# Substitutions in a minibinder for proteasome subunit alpha

The target is proteasome subunit alpha from Pseudoalteromonas, or possibly one domain of it.

Target sequence: MTTIAYHHPTQTICVDSLTSTAKTIVTHHAQKCQPVHDGYVFATGNCAEIYHLLSNWRKNCFEAIECTFLFIDKKDKVYYGEIRHGKRFIEPLEVNWAIGSGANWAIAAMDFGKSAFEAVQYACRRDKSTGGRIHSFCIKSKSKWMKEALAH

Starting binder sequence: QRSGRKFRLVLEFDDGSIEFRFPLDRSEERIREVVRRILESEGLPPSEFERQLDEALRAQRAAR

In silico complex, binder last:
Amino acid sequence: MTTIAYHHPTQTICVDSLTSTAKTIVTHHAQKCQPVHDGYVFATGNCAEIYHLLSNWRKNCFEAIECTFLFIDKKDKVYYGEIRHGKRFIEPLEVNWAIGSGANWAIAAMDFGKSAFEAVQYACRRDKSTGGRIHSFCIKSKSKWMKEALAH
Amino acid sequence: QRSGRKFRLVLEFDDGSIEFRFPLDRSEERIREVVRRILESEGLPPSEFERQLDEALRAQRAAR
């Protein structure tokens, strides 16, 4: 279970972790976020299906997989995507959005002016499947990842 | 916020498809750029889909 929030004005993606520690969690988060050939993918869904997607990103068929994801390309553009029964749906994402079990809470928070980080914090309070440290991914930063803070 | 009418562009290949969705006012030049970049990211040669892409854009032009 997860909450992944995208804040378009700041080009920031924030993601929760129930079992995470700071930098070790970024590595341990292969199931939620992974660099791919020429970008980054943040995915939600069944853990086995997410692992399959991230391990086989350059495959063109996902017959048994269903998931939702955000993709960031080499030009720092963000896309919303879905996979269902060998069909992939891709759309430019140019507004605040979120995916995962806590997505509705995060979207609402950003609608009221909160950042991606604050949106995931709020989702931690409302969605029992969202929690732990919050990881921030700054799309335009050279290092990409920022030091995480505990959910409040 | 994300709801509303979109231009849908579907590319078919042997074991699946990719459906792209774009704002209706997105230029053809920008659509081609995005489609080609996504295809390259997924390991699909963009040259193999140029005819489908051309046909979809022609159909969208006629519908506007």

All structures and binding changes here are computed, with each variant judged by how a predictive model scores its interface.

1. What happens when the binder takes Gln1Asn, Arg26Tyr and Ala56Phe? Arg26 forms a salt bridge with target Glu94, while the other two make no steady contact. The predicted effect is positive, and this becomes the working design. Tyr26 lies against target Pro92 and Glu94 and hydrogen-bonds to the latter, which also gains a salt bridge from binder Arg30. Asn1 only grazes the target and Phe56 stays clear. Aromatic rings pack well on proline, making Tyr26 the likeliest contributor, though it is not tested alone.

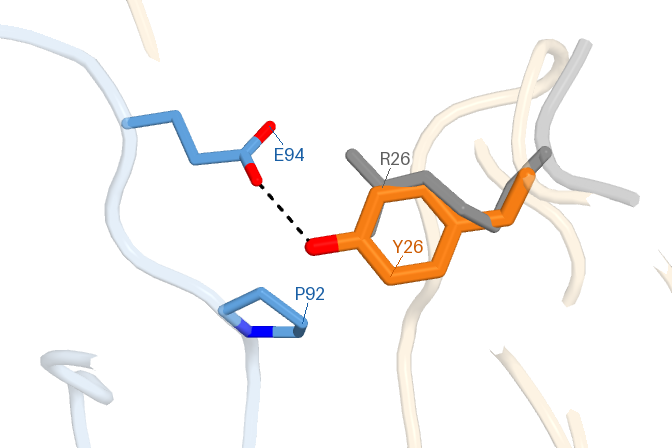
Arg26Tyr beside target Pro92 and Glu94, with the old side chain gray, the new one orange and target residues blue. Here and below, any dashes link polar atoms that lie close in one sampled model; the discussion ignores those that don't recur across predictions.

2. How does the binder respond to Arg21Glu, Glu40Asp and Glu42Lys? Arg21, on its second strand, pairs backbones with target Ile90 and touches Glu91. On the first helix, Glu40 makes a backbone hydrogen bond to target Arg58, and Glu42 contacts Trp57 and salt-bridges Arg88. The set is computed to be strongly unfavorable, with no reliable pose. The charge reversals could put like charges beside target Glu91 and Arg88.

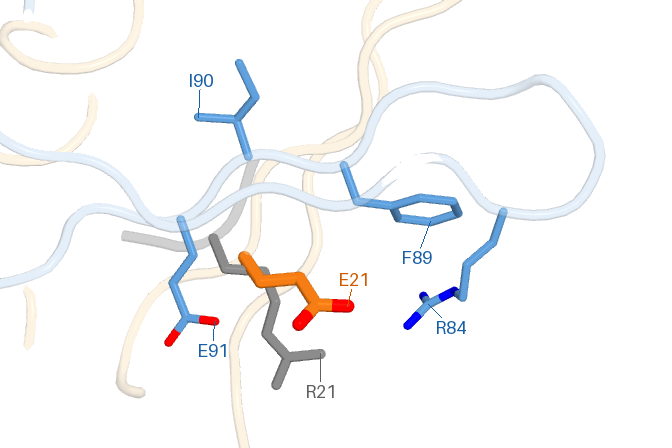
Arg21Glu with target Arg84, Phe89, Ile90 and Glu91.

3. What about Asn1Ser, Phe20Trp and Arg21His? Asn1 brushes target Val95, Phe20 rests on Ile90, and Arg21 contacts Ile90 and Glu91. The calculation heavily disfavors the variant and cannot place it confidently. Two substitutions fall on the strand that pairs with the target, where tryptophan may be too bulky and histidine a poor partner for Glu91.

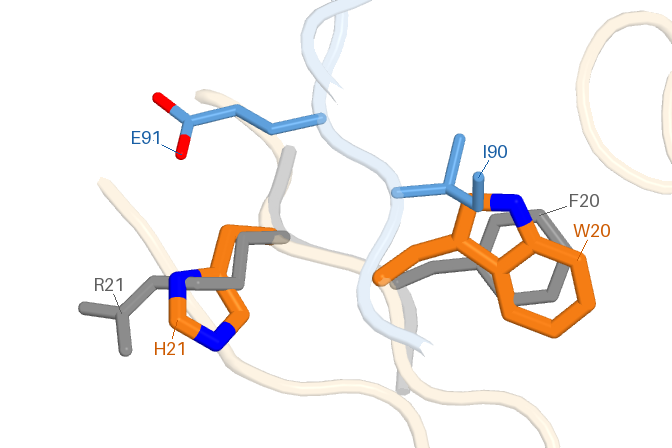
Arg21His and Phe20Trp laid onto the earlier design's pose, with target Ile90 and Glu91.

4. Where do Asn1Tyr, Arg2Val and Ser17Asp lead? Asn1 and Ser17 skim target Val95 and Arg88, respectively, while Arg2 packs against Tyr80 and Trp97 and salt-bridges Glu91. The result is far inferior by the score. Tyr1 now covers target Glu91, Leu93, Val95 and Trp97, and Asp17 pairs backbones with Arg88, but Val2 hardly reaches the surface. Perhaps tyrosine cannot make up for the contacts lost at position 2.

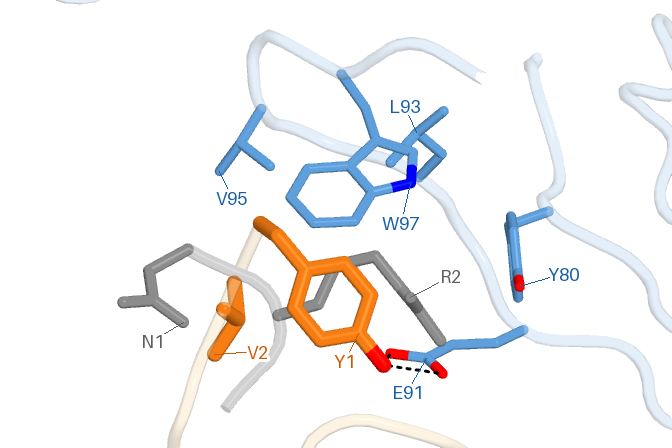
Asn1Tyr and Arg2Val with target Tyr80, Glu91, Leu93, Val95 and Trp97.

5. What follows from Ser3Leu and Glu42Val? Ser3 has no steady contact, and Glu42 lies against target Trp57 and Arg88, salt-bridging the arginine. The pair is computed to be strongly favorable and joins the working design. Leu3 makes no steady contact either. Val42 keeps both packing partners and adds a backbone hydrogen bond to target Asn60. A compact nonpolar group may suit the tryptophan ring and arginine stem better than a charge, although Leu3 could contribute indirectly.

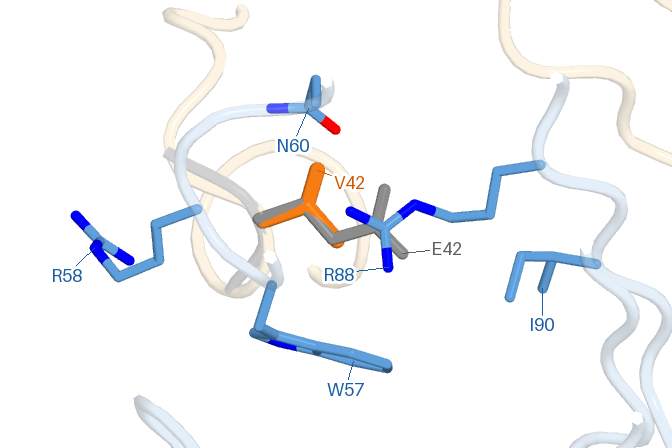
Glu42Val with target Trp57, Arg58, Asn60, Arg88 and Ile90.

6. Do Ser17Gly, Val34Ile and Arg64Gln make a difference? Ser17 grazes target Lys87 and Arg88, Val34 sits on Tyr79, and Arg64 has no lasting partner. The predicted effect is neutral, so the working design stands. Gly17 pairs backbones with target Arg88 and Ile34 extends to Lys77, but binder Ile38 loses target Phe71. The gains and losses may cancel.

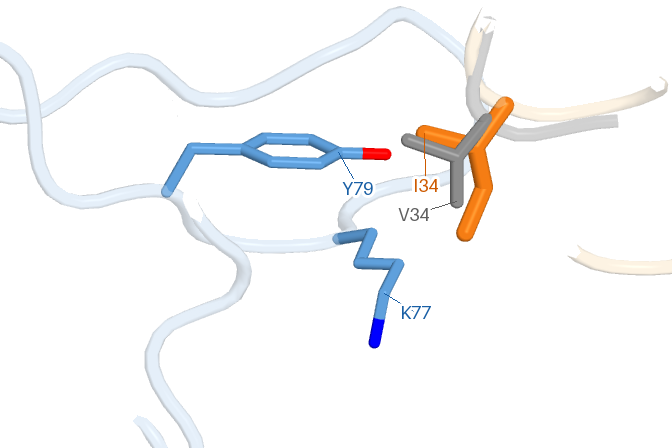
Val34Ile with target Lys77 and Tyr79.

7. How do Ile18Leu, Tyr26Trp and Gly43Leu fare? Ile18 packs against target Arg88, Tyr26 holds Pro92 and Glu94, and Gly43 just reaches Arg58. They are predicted to be very harmful. Leu18 adds target Ile90 and Leu43 gains nothing, while Trp26 keeps Pro92 but loses Glu94. Binder Phe20 and Pro23 also lose their packing, and Val42 its hydrogen bond. The missing tyrosine hydroxyl may matter, as may the loss of a flexible glycine just after the helix.

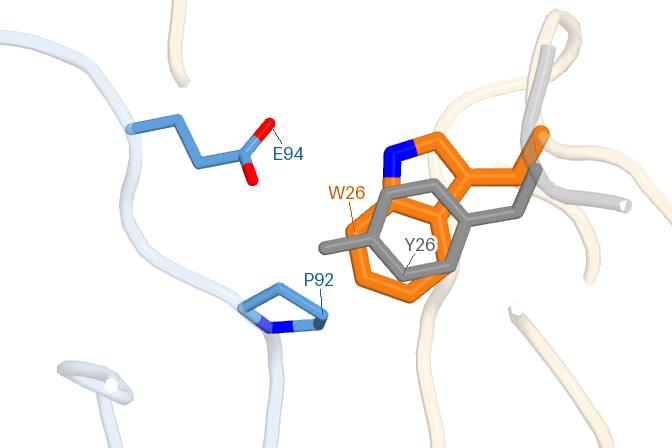
Tyr26Trp with target Pro92 and Glu94.

8. What comes of Phe22Ile and Tyr26Gln? Both original rings lie on target Pro92, and Tyr26 also bonds to Glu94. The calculation strongly disfavors the pair. Ile22 has no steady contact, Gln26 scarcely meets Glu94, and the binder shifts, taking its Val34 off target Tyr79. The rings around the proline probably help fix the pose.

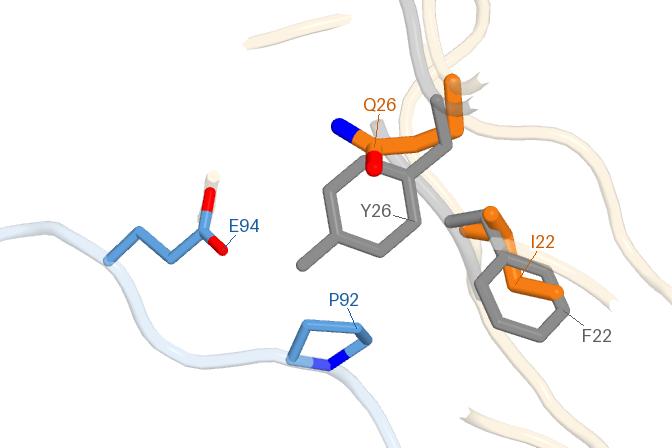
Tyr26Gln and Phe22Ile with target Pro92 and Glu94.

9. What is the effect of Lys6Arg, Arg21Tyr and Val42Leu? Lys6 salt-bridges target Glu91, Arg21 contacts Ile90 and Glu91 near Arg84, and Val42 touches Trp57, Arg88 and Asn60. The predicted effect is sharply negative. Tyr21 keeps the backbone pairing and adds target Phe89, but Leu42 retains only Trp57. Arg6 and binder Arg2 both lack salt bridges to Glu91. Losses at these two sites plausibly outweigh the new packing.

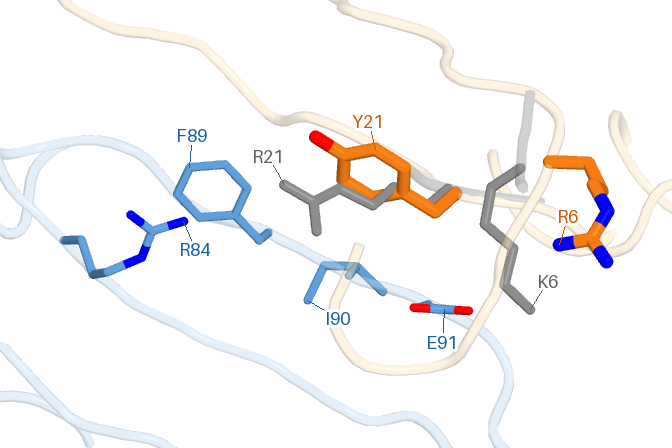
Arg21Tyr and Lys6Arg with target Arg84, Phe89, Ile90 and Glu91.

10. What do Arg2Leu and Arg37Gly do? Arg2 covers target Tyr80, Leu93 and Trp97 and salt-bridges Glu91, while Arg37, on the first helix, touches Lys75 and salt-bridges Asp73. The pair is predicted to be harmless but no help, and is not kept. Leu2 packs against all of arginine's partners, whereas Gly37 loses contact. Neither salt bridge seems essential, though new backbone hydrogen bonds from binder Asn1 may compensate.

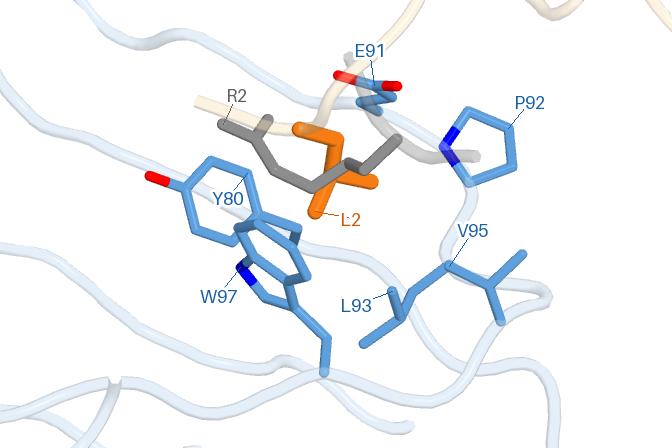
Arg2Leu with target Tyr80, Glu91, Pro92, Leu93, Val95 and Trp97.

11. What if the helix takes Arg37Glu, Glu40Asp and Ser41Asp? Arg37 contacts target Asp73 and Lys75, Glu40 bonds to Arg58, and Ser41 hydrogen-bonds to His37, Trp57 and Arg58. By the score, the variant is level with the working design, which stays. Glu37 salt-bridges target Lys75, both aspartates keep backbone bonds to Arg58, and Asp41 meets Phe71. With Asp73 and Lys75 close together, this target patch apparently accommodates either charge.

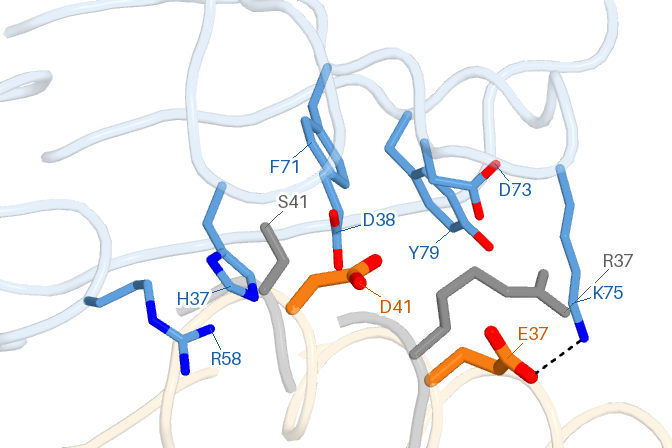
Ser41Asp and Arg37Glu with target His37, Asp38, Arg58, Phe71, Asp73, Lys75 and Tyr79.

12. How are Arg2Ile, Arg21Asn and Gly43Asp received? Arg2 occupies the target's Tyr80 and Trp97 patch, Arg21 contacts Ile90 and Glu91, and Gly43 brushes Arg58. They are computed to be unfavorable. Ile2 keeps the packing without the salt bridge, and Asn21 keeps both partners. Asp43 salt-bridges target Arg58, but binder Glu40 and Ser41 lose their backbone bonds to it, possibly a poor exchange.

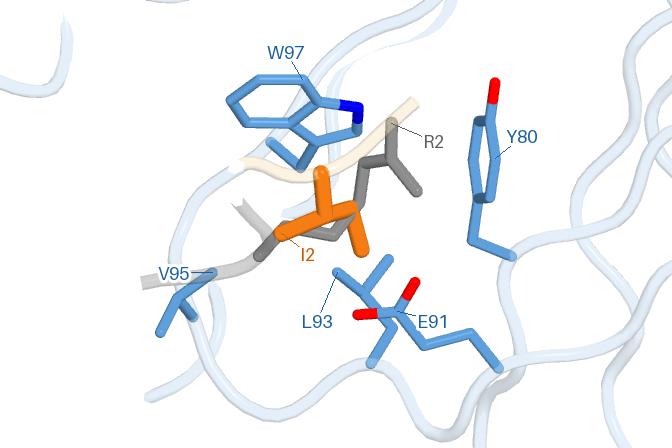
Arg2Ile with target Tyr80, Glu91, Leu93, Val95 and Trp97.

13. Do Lys6Arg and Ser17Asn change the picture? Lys6 salt-bridges target Glu91, and Ser17 lightly touches Lys87 and Arg88. The calculation has no preference, and neither is carried forward. Arg6 keeps the bridge, Asn17 packs against target Lys87, and binder Leu3 takes over some of Arg2's contacts. Lys6Arg alone therefore seems unlikely to explain step 9.

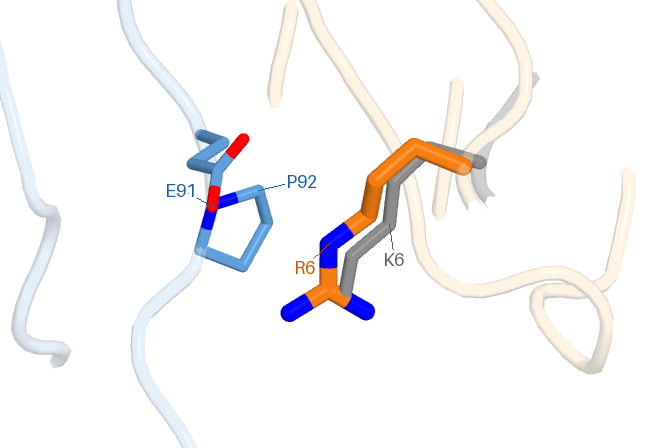
Lys6Arg with target Glu91 and Pro92.

14. What results from Arg2Phe and Glu19Ser? Arg2 spans target Tyr80, Glu91, Leu93 and Trp97, while Glu19 pairs backbones with Arg88 and Ile90 and touches Phe89. The predicted effect is negligible, leaving the working design as it is. Phe2 covers the same patch plus target Val95, and Ser19 preserves the strand contacts. Position 19 probably contributes mainly through its backbone.

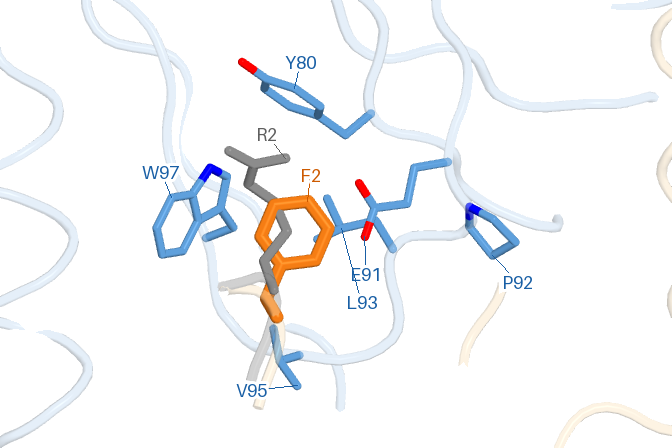
Arg2Phe with target Tyr80, Glu91, Pro92, Leu93, Val95 and Trp97.

15. How about Ser17Arg, Glu19Arg and Phe20Trp? The original residues run along the target strand from Lys87 to Ile90, with Phe20 resting on Ile90. The variant is far inferior by the score and has no trustworthy pose. The added arginines may be repelled by target Lys87 and Arg88, and Trp20, shared with step 3, is again a suspect.

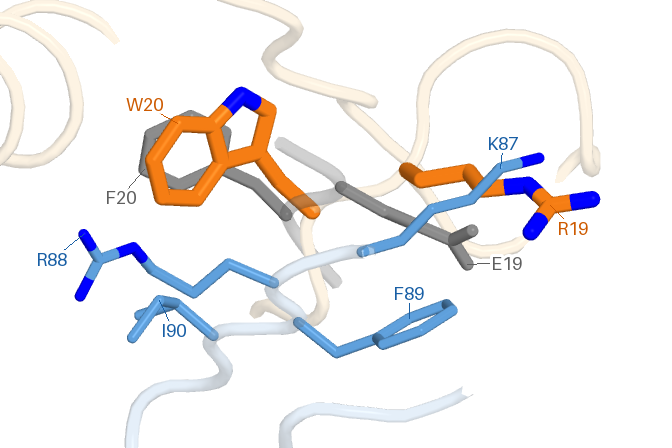
Glu19Arg and Phe20Trp laid onto the earlier design's pose, with target Lys87, Arg88, Phe89 and Ile90.

16. What do Arg2His and Glu40Leu bring? Arg2 packs on the target's aromatic patch and salt-bridges Glu91, while Glu40 bonds to Arg58 near the like-charged Asp38. They are computed to be neutral and are left behind. His2 still contacts target Tyr80 and Trp97, and Leu40 keeps the Arg58 bond, as expected for one made through the backbone.

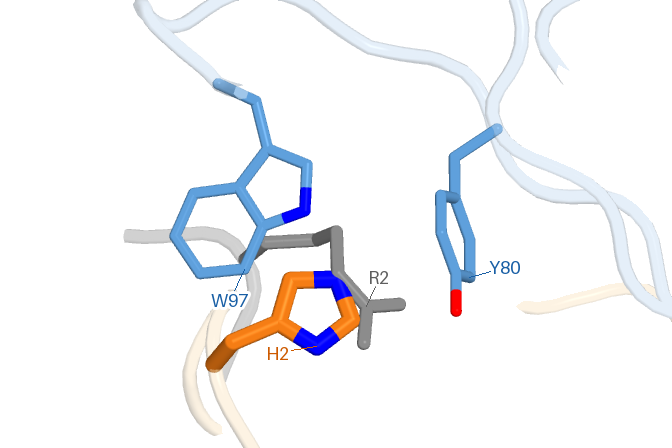
Arg2His with target Tyr80 and Trp97, the old binder laid onto the new pose.

17. Where do Ser17Gln, Arg37Ile and Val42Asp leave the design? Ser17 skims target Lys87 and Arg88, Arg37 contacts Asp73 and Lys75, and Val42 meets Trp57, Arg88 and Asn60. The calculation disfavors them. Gln17 gains firmer contacts and Ile37 keeps only Asp73. Asp42 salt-bridges target Arg88 but gives up Trp57 and Asn60. Since position 37 tolerates other changes, losing the valine is the likelier cost.

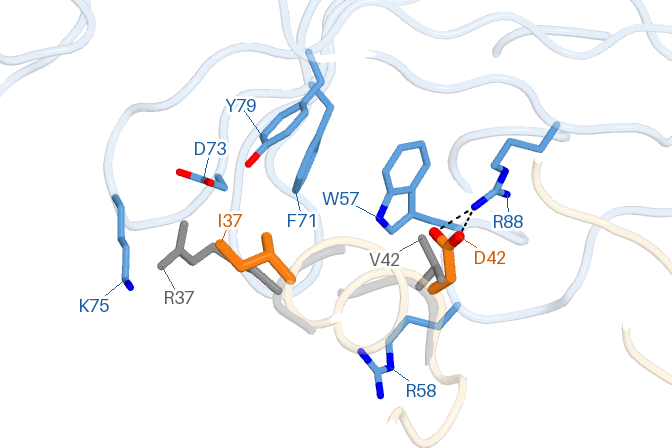
Val42Asp and Arg37Ile with target Trp57, Arg58, Phe71, Asp73, Lys75, Tyr79 and Arg88.

18. What happens with Arg2Ile, Phe13Leu and Tyr26Val? Arg2 sits on the target's aromatic patch, Phe13 touches Asn60, and Tyr26 holds Pro92 and Glu94. The predicted effect is negative. Ile2 and Leu13 keep their packing, but Val26 falls out of contact and binder Pro23 leaves target Pro92. Uncovering the proline may be responsible, though Ile2 also appears in step 12.

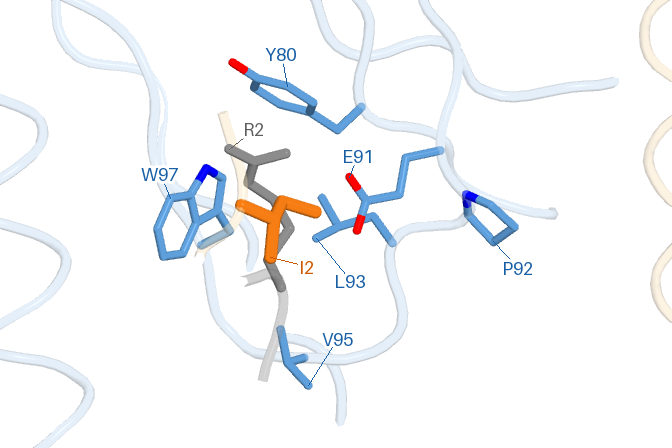
Arg2Ile with target Tyr80, Glu91, Pro92, Leu93, Val95 and Trp97.

19. How does the binder take Phe22Lys, Tyr26Gln and Glu40Asp? Phe22 and Tyr26 flank target Pro92, Tyr26 bonds to Glu94, and Glu40 bonds to Arg58 near Asp38. They are predicted to be very harmful, and no dependable pose emerges. Asp40 is tolerated in step 11, so removing both rings, as in step 8, is the more probable cause.

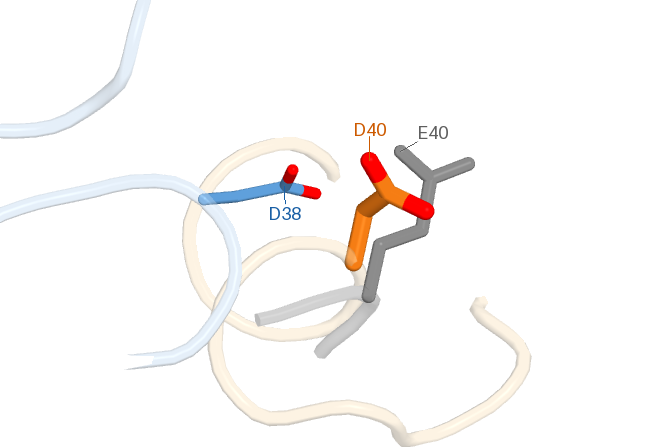
Glu40Asp with target Asp38.

The best design overall comes from step 5 and carries Gln1Asn, Ser3Leu, Arg26Tyr, Glu42Val and Ala56Phe. It is far superior to the start by the score, with a confidently predicted interface.

Final binder sequence: NRLGRKFRLVLEFDDGSIEFRFPLDYSEERIREVVRRILESVGLPPSEFERQLDEFLRAQRAAR

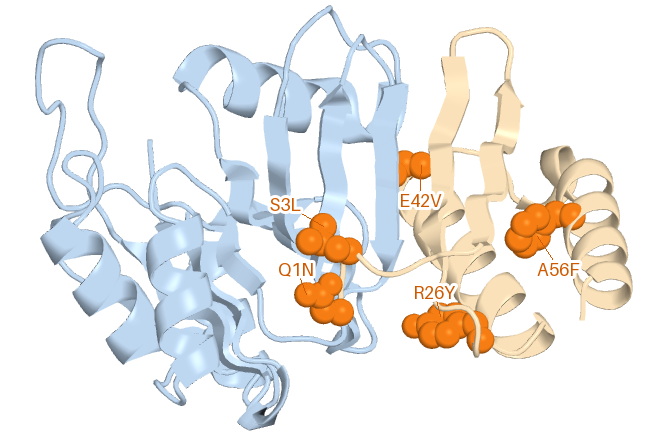
The whole final complex, with the target pale blue, the binder pale orange and side chains that differ from the start as orange spheres.

The predictions favor a binder whose strand pairs with target Arg88 and Ile90 through the backbones of residues 19 and 21, with Phe20 resting on Ile90. Target Pro92 appears to want aromatic neighbors, Phe22 and Tyr26, with the tyrosine also bonding to Glu94. On the binder's helix, Val34 and Ile38 supply nonpolar packing on target Tyr79, and position 42 does best with a compact valine against Trp57 and Arg88. Binder position 2 needs enough reach to cover target Tyr80 and Trp97, which arginine, leucine, phenylalanine and histidine all provide. Positions 37 and 40 accept varied chemistry.

The calculations argue against removing the rings at Pro92, placing tryptophan at binder position 20 or 26, and adding positive charge beside target Lys87 and Arg88. Every variant that replaces binder Arg21, Gly43 or Val42, or puts valine or isoleucine at position 2, is also disfavored. Because substitutions always come in groups, these are patterns rather than isolated effects, but they suggest protecting strand pairing and close packing ahead of adding salt bridges.